The target is tetracycline repressor protein class H, from Actinomycetes.

Target sequence: MDAERIVSQSLELLRQEGLAGVTFRKLTTSLHVTAPAIYWRFKDKRELLEAMAEAMLREEFGELAPMPPGQDWRPWLHEVLRRLRRAMLAYPDGARVVAGARPPNTPTLARIPEYGLRALEDGGLSLPQAATVIYTAVHYTFGHVIEEQDSAEAQPTEEFELAYPTVARVMNEGRRVGLTASDVFDAGLSLIIGNQ

Starting binder sequence: MTIKERLSKQLKKAARKYVKSGGDDDKKKELEKVKDAALMVLADEGDDDNADRLNTAHNKLMANLDYLQEFKDTAEEFMK

The predicted pose of the binder on its target:
């Protein structure tokens, strides 16, 4: 049993049942293998989840390339992070899978800040300034999409609206004007990256 | 006795024999056989956490005996 086939089936379980459905019992049943066969490829479930994260990112990014020379880094970085959000949204609980992966074990996840830092430094920022922008934007993306997936169907209760009326007004106004999660994501990202 | 209790006893026994042997290949194979059986039972019961713990513990045991062997080999080599 090769690792690609185990990852492929794990992603199918993730699609059908979310993260709770990614179990060794379901993998062994669906692949017609035993748990030792999975452990031959993955030291533990965390390594399997990291391989799933890398596969999800490669589905969206393919081979992520550095920013081409002479390009404005602001729109480039904004688009990279929109693609990161799309990769995370492609699967139920996908945000938690990607955000939980360790960058040394997830090359595409490590390339995002590497190529981002290069782009910002080439664009005239010091590395400390570039690090602040890049890691703030990446962490914002993780947090936004986790919340996006966790609370997509949630509506405030009457009790919540009474206790936290200002938060409720923000939520209700967004629904009234048709503000999408994508619109909110882009607005927050523009705040971090800046215009120009 | 439950299958898990039986496998736990078999794991302890096989591990002791493997360690006492200093890494004998036959004892290694027997320990791996019992470990694989335990992984299958734990996975079938949905106990992925203990399956991970067992596999991690097994890998650490193998690595520790490898380090001991490296030390012994080094001690032998400097006599030449």
């Amino acid at each position: 049993m090769d690792a690609e086939r185990i990852v492929s089936q794990s992603l199918e379980l993730l699609r059908q049942e979310g993260l709770a459905g990614v179990t060794f019992r379901k993998l062994t049943t669906s692949l017609h293998v035993t748990a030792p066969a999975i452990y031959w490829r993955f030291k533990d479930k965390r390594e399997l989840l990291e391989a799933m994260a890398e596969a999800m990112l490669r589905e969206e990014f393919g081979e992520l390339a550095p920013m081409p020379p002479g390009q404005d880094w602001r729109p480039w970085l904004h688009e990279v992070l929109r693609r990161l959000r799309r990769a995370m949204l492609a699967y139920p609980d996908g945000a938690r899978v990607v955000a939980g992966a360790r960058p040394p074990n997830t090359p595409t996840l490590a390339r995002i800040p590497e190529y981002g830092l290069r782009a910002l430094e080439d664009g005239g920022l010091s590395l400390p300034q570039a690090a602040t922008v890049i890691y703030t934007a990446v962490h914002y993306t993780f947090g936004h999409v986790i919340e996006e997936q966790d609370s997509a169907e949630a509506q405030p209760t009457e009790e919540f609206e009474l206790a936290y009326p200002t938060v409720a007004r923000v939520m209700n106004e967004g629904r009234r004007v048709g503000l999408t999660a994508s619109d909110v994501f882009d607005a927050g990202l523009s705040l971090i990256i800046g215009n120009q | 006795m439950t299958i898990k209790e039986r496998l736990s006893k078999q794991l302890k026994k096989a591990a002791r024999k493997y360690v006492k042997s200093g890494g004998d290949d036959d004892k290694k194979k027997e320990l791996e056989k019992v470990k694989d059986a335990a992984l299958m039972v734990l996975a079938d019961e949905g106990d992925d956490d203990n399956a991970d713990r067992l596999n991690t513990a097994h890998n650490k045991l193998m690595a520790n005996l490898d380090y001991l062997q490296e030390f012994k080999d080094t001690a032998e080599e400097f006599m030449k």

All structures and binding outcomes here are computed predictions, not measurements.

The first trial, L39F/D52G/N55S, probably leaves the binder holding the target far less tightly. In the starting design, all three binder residues meet the target's Tyr39. Leu39 also rests against target Pro36, while Asp52 and Asn55 hydrogen-bond to the backbone of a target loop, at Lys45 and Lys43 respectively. The variant cannot be placed reliably on the target. Glycine has no side chain and serine has a short reach, so the loop may lose its partners, though the bulkier phenylalanine could also contribute.

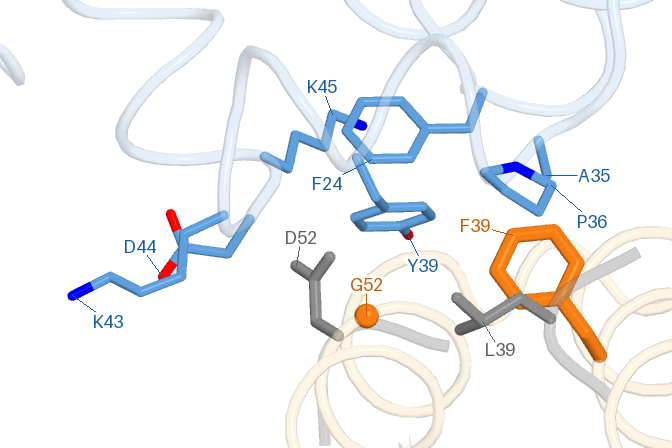
D52G and L39F near target Pro36, Tyr39 and Lys45, with old side chains in gray, new ones in orange and target residues in blue. Here and below, any dashes link polar atoms that lie close in one sampled model; the description keeps to bonds found in a majority of the models.

With D36S/A43I/A51L, the modelled complex seems much more loosely bound than the start. Before the change, binder Asp36 lies against target Pro36, binder Ala51 sits against target Tyr39, and binder Ala43 grazes target Phe24, Arg25 and Ala35. Afterward, no convincing arrangement emerges. Replacing two alanines with much larger side chains may crowd the interface.

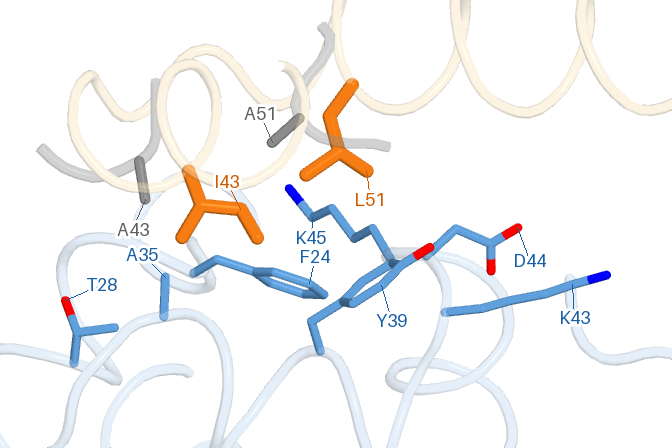
A43I and A51L, shown with target Phe24, Ala35, Tyr39 and Lys45.

For D36N/A43G/N59L, the predicted binding verdict is unfavorable. The binder's Asn36 keeps the contact with target Pro36, and its Leu59 settles against target Lys43, which asparagine only brushed. The backbone of binder Glu45 also gains a hydrogen bond to target Arg25. Gly43, however, loses alanine's faint contact with target Phe24 and may loosen the binder's second helix. Added contacts do not guarantee a better design.

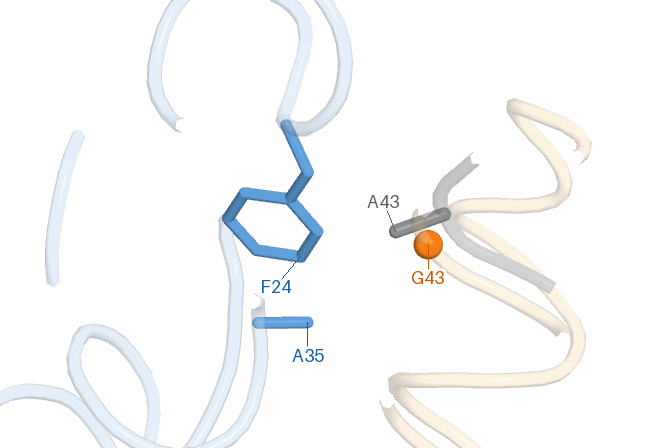
A43G beside target Phe24 and Ala35.

The next trial is L39Q/A51S/D52G, and predicted binding drops sharply from the start. The binder's Leu39 and Ala51 had offered nonpolar surfaces to target Tyr39, and its Asp52 had hydrogen-bonded to the same residue. The variant has no dependable bound structure to inspect, but making those surfaces polar while removing the aspartate plausibly leaves the tyrosine with little to hold it.

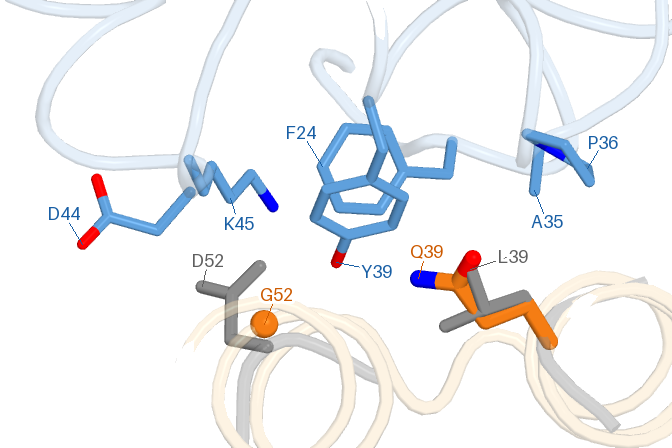
D52G and L39Q overlaid on the earlier design's pose, near target Pro36, Tyr39 and Lys45.

The prediction for D36I/M40V/D52I is severely impaired binding. Binder Asp36 and Met40 originally cover target Pro36, with the methionine also reaching target Thr34. Where their replacements would sit is uncertain. One likely cost is at binder position 52, since an isoleucine side chain cannot reproduce aspartate's hydrogen bonds to target Tyr39 and the Lys45 backbone.

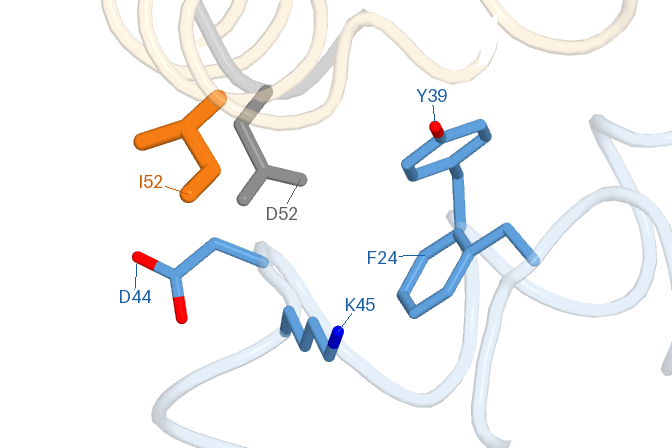
D52I with target Phe24, Tyr39, Asp44 and Lys45.

A43S/D52I/N59D is expected to leave the binder far more weakly attached, so the start remains the best design so far. Binder Ala43 and Asn59 make only glancing contacts, the latter with target Lys43, whereas Asp52 is closely engaged. Again there is no trustworthy placement. Every variant lacking Asp52 has fared badly up to here, which suggests that it matters, although it has never changed alone.

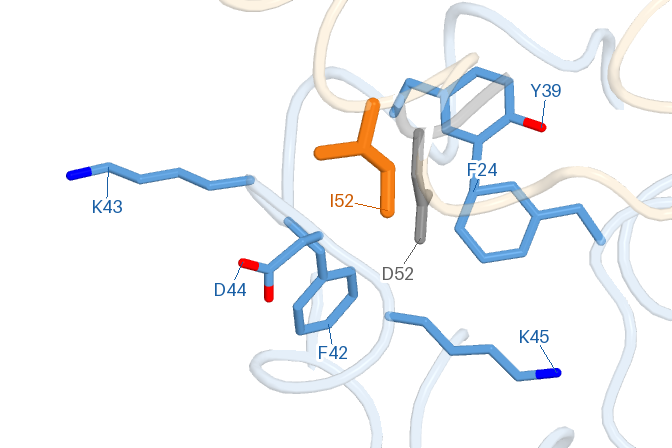
D52I alongside target Tyr39 and the stretch from Phe42 to Lys45.

With M40N/A43V, the modelled complex seems more tightly bound. Binder Val43 now nestles against target Phe24, Arg25 and Ala35, which alanine hardly reached. Binder Asn40 trades methionine's contacts with target Thr34 and Pro36 for a hydrogen bond to the Ala35 backbone, and binder Leu39 loses its contact with Pro36.

Valine's two extra carbons appear to fill spare room, while asparagine's amide suits an exposed piece of backbone. Either change could account for the gain. The larger isoleucine at position 43 belonged to a much poorer variant, so space may be limited, but other changes accompanied it. M40N/A43V is carried forward as the best design so far.

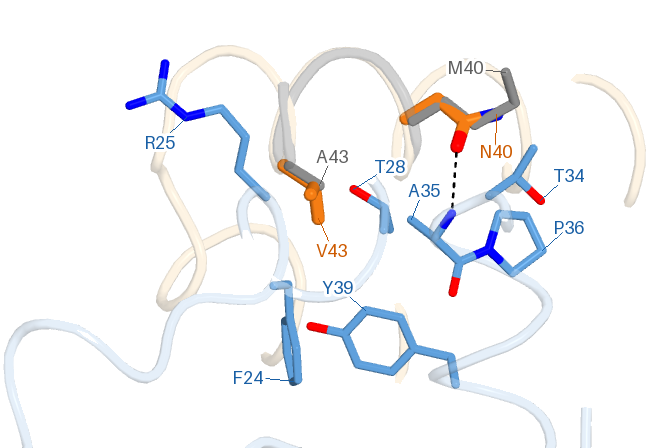
A43V and M40N among target Phe24, Arg25, Thr34, Ala35 and Pro36.

For A51D/N55L/N59V, added to that design, the computed verdict on binding is strongly unfavorable. Binder Asn55 had leaned on target Tyr39 and hydrogen-bonded to the backbone of target Lys43, a bond that leucine's side chain cannot make. Asp51 puts a charge where alanine met the tyrosine, close to the binder's own Asp48 and Asp52. Both seem likelier costs than altering Asn59's light touch on Lys43, but the complex is too uncertain to tell.

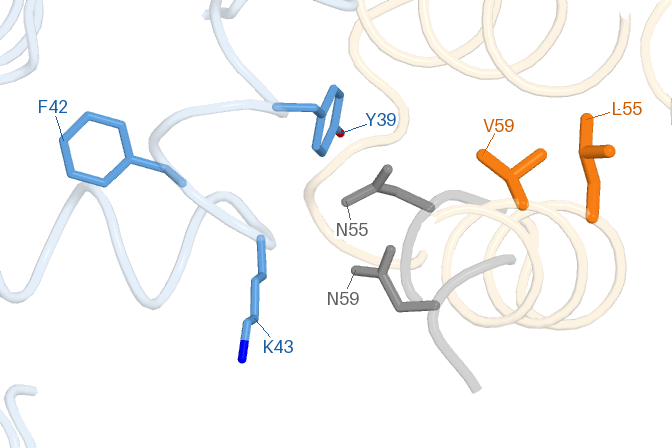
N55L and N59V overlaid on the earlier design's pose, with target Tyr39, Phe42 and Lys43.

Next comes D36N/D44E/A51G, and binding rises, according to the model. The contacts do not readily explain why. Binder Asn36 rests on target Pro36 as aspartate did, Glu44 skims target Arg25 much like its predecessor, and Gly51 touches target Tyr39 less than alanine did. Perhaps removing a methyl group lets the binder's third helix sit more comfortably, or glutamate, a better helix former than aspartate, steadies the second. D36N also appeared in a losing variant, so its own value is unclear. All three changes join M40N/A43V in the best design so far.

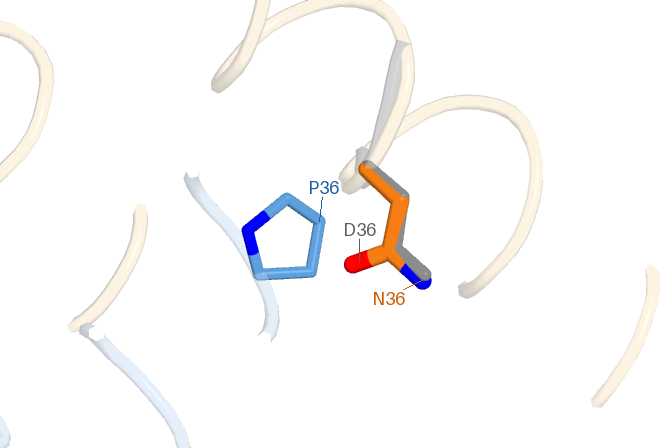
D36N next to target Pro36.

The prediction for E44A/G51A/D52S is greatly impaired binding relative to this new design. Yet the contacts look much the same. Binder Ala44 still grazes target Arg25, Ala51 restores the closer contact with target Tyr39, and Ser52 keeps the hydrogen bonds to that tyrosine and the target's Lys45 backbone. Charge is one possible explanation, since the binder gives up acidic side chains near the positively charged Arg25 and Lys45.

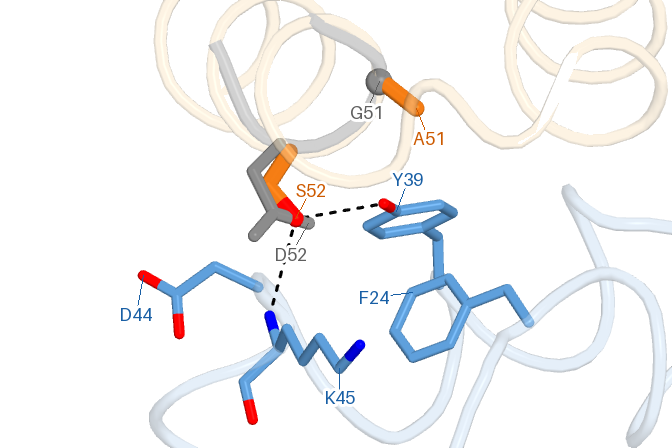
D52S and G51A near target Phe24, Tyr39, Asp44 and Lys45.

L39I/E44Q/D48L probably leaves the binder gripping the target much less tightly than the best design so far. There are gains in contact: binder Ile39 reaches target Ala35 as well as Tyr39, and binder Gln44 hydrogen-bonds to target Thr28. But binder Leu48, while still lying against target Phe24 and Lys45, loses aspartate's hydrogen bond to the Phe24 backbone and its salt bridge to Lys45. Nonpolar contact seems a poor substitute here, and losing the charge at position 44 may add to the cost.

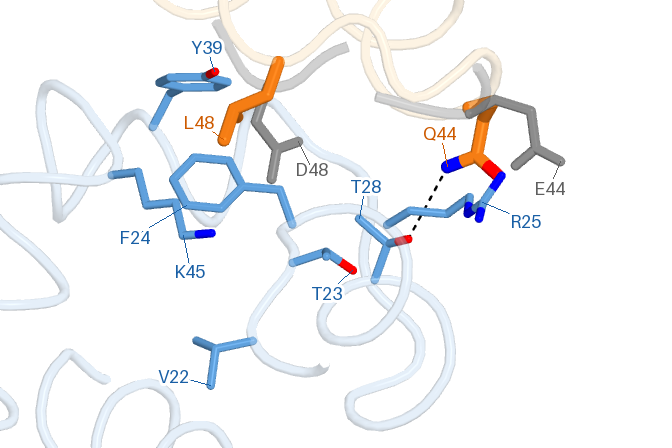
D48L and E44Q with target Phe24, Arg25, Thr28 and Lys45.

With V43F/E44A, the predicted complex looks far more loosely bound. Binder Val43 had fitted against target Phe24, Arg25 and Ala35, with Glu44 just reaching the arginine, and the variant finds no reliable way to sit. An aromatic ring may be too large for the space that valine fills, though the missing glutamate could matter too.

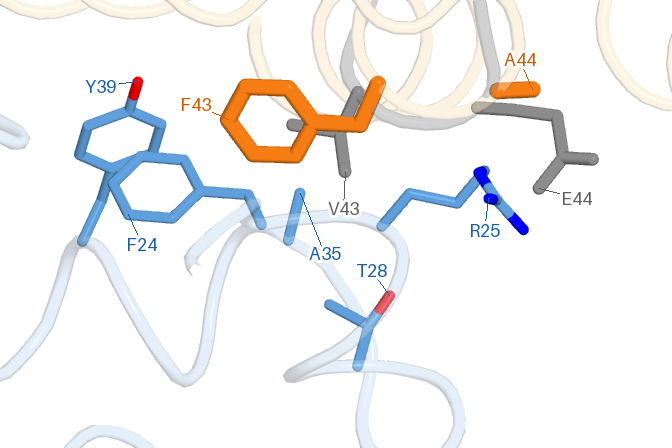
V43F and E44A beside target Phe24, Arg25 and Ala35.

For N40R/D48N, the predicted binding verdict is heavily unfavorable. Binder Arg40 lies across target Thr34 and Pro36, as methionine once did, and gives up the hydrogen bond to the Ala35 backbone. Binder Asn48 keeps the hydrogen bond to the backbone of target Phe24 but loses both the salt bridge and the close contact with Lys45. Because asparagine is nearly the shape of aspartate, this hints that position 48 needs the charge itself, although the arginine may share the blame.

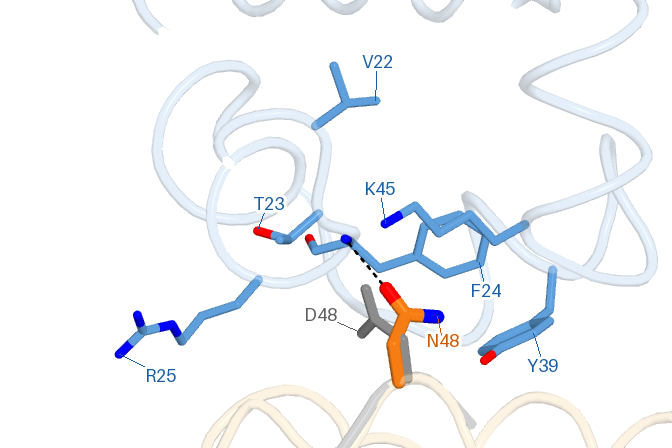
D48N near target Phe24, Arg25 and Lys45.

The next trial is L39F/N40L/G51A, and modelled binding falls steeply. In the best design so far, binder Leu39 rests on target Tyr39, Gly51 leaves room beside that ring, and Asn40 bonds to the backbone of target Ala35. The variant's position on the target is unresolved. It plausibly suffers from extra bulk around the tyrosine together with the loss of asparagine's hydrogen bond.

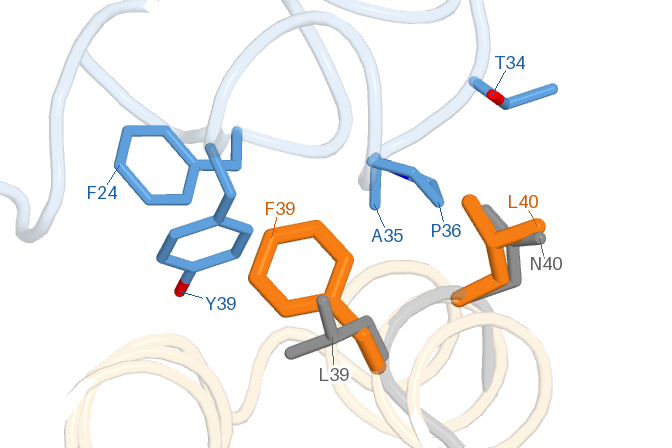
L39F and N40L overlaid on the earlier design's pose, with target Ala35, Pro36 and Tyr39.

For A15G/E44A, the model predicts much weaker binding. Binder position 15, in the first helix, has no steady contact with the target as either residue, and position 44 only brushes target Arg25 before and after, so the contacts leave the drop unexplained. Glycine may destabilize the binder's fold, or alanine may forfeit a longer-range attraction to the arginine. Every variant that removes the negative charge at position 44 fares much worse, though always alongside other changes.

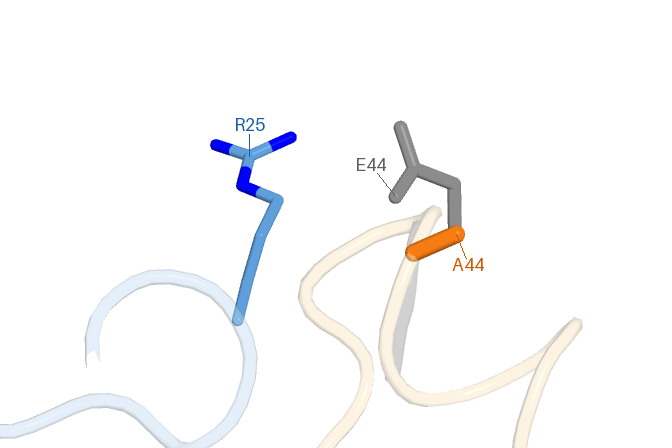
E44A beside target Arg25.

The best design overall carries D36N/M40N/A43V/D44E/A51G. It is predicted to bind far better than the start, with a confidently modelled interface.

Final binder sequence: MTIKERLSKQLKKAARKYVKSGGDDDKKKELEKVKNAALNVLVEEGDDDNGDRLNTAHNKLMANLDYLQEFKDTAEEFMK

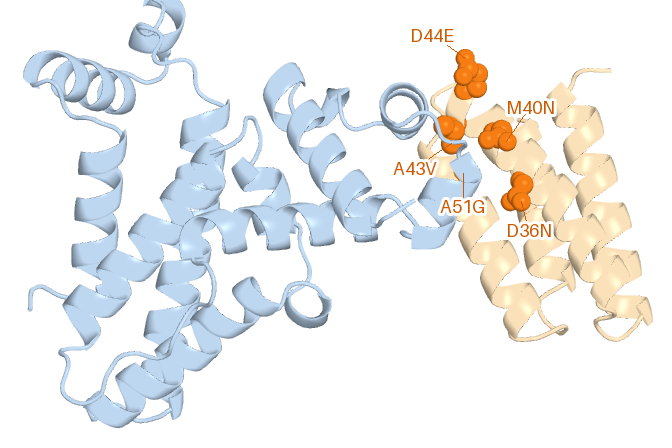
The whole final complex, with the target in pale blue, the binder in pale orange and side chains that differ from the start as orange spheres.

Against this target, the predictions favor a binder whose second and third helices pair modest nonpolar side chains with short polar ones that reach the target's backbone. On the third helix, that means an aspartate at 48 to bond to the backbone of target Phe24 and form a salt bridge with Lys45, an aspartate at 52 for target Tyr39 and the Lys45 backbone, and an asparagine at 55 for target Tyr39 and the Lys43 backbone.

On the second helix, they favor a leucine at 39 against target Tyr39, an asparagine at 40 for the backbone of target Ala35, and a valine-sized side chain at 43 against target Phe24, Arg25 and Ala35. Asparagine at 36, glutamate at 44 and glycine at 51 are favored as a group.

Because the changes always come in combination, each individual preference is an inference. Taken together, the predictions argue against removing the binder's negative charges at 44, 48 and 52, putting aromatic rings at 39 or 43, adding bulk or charge at 51, and trading hydrogen bonds to the target's backbone for extra nonpolar contact.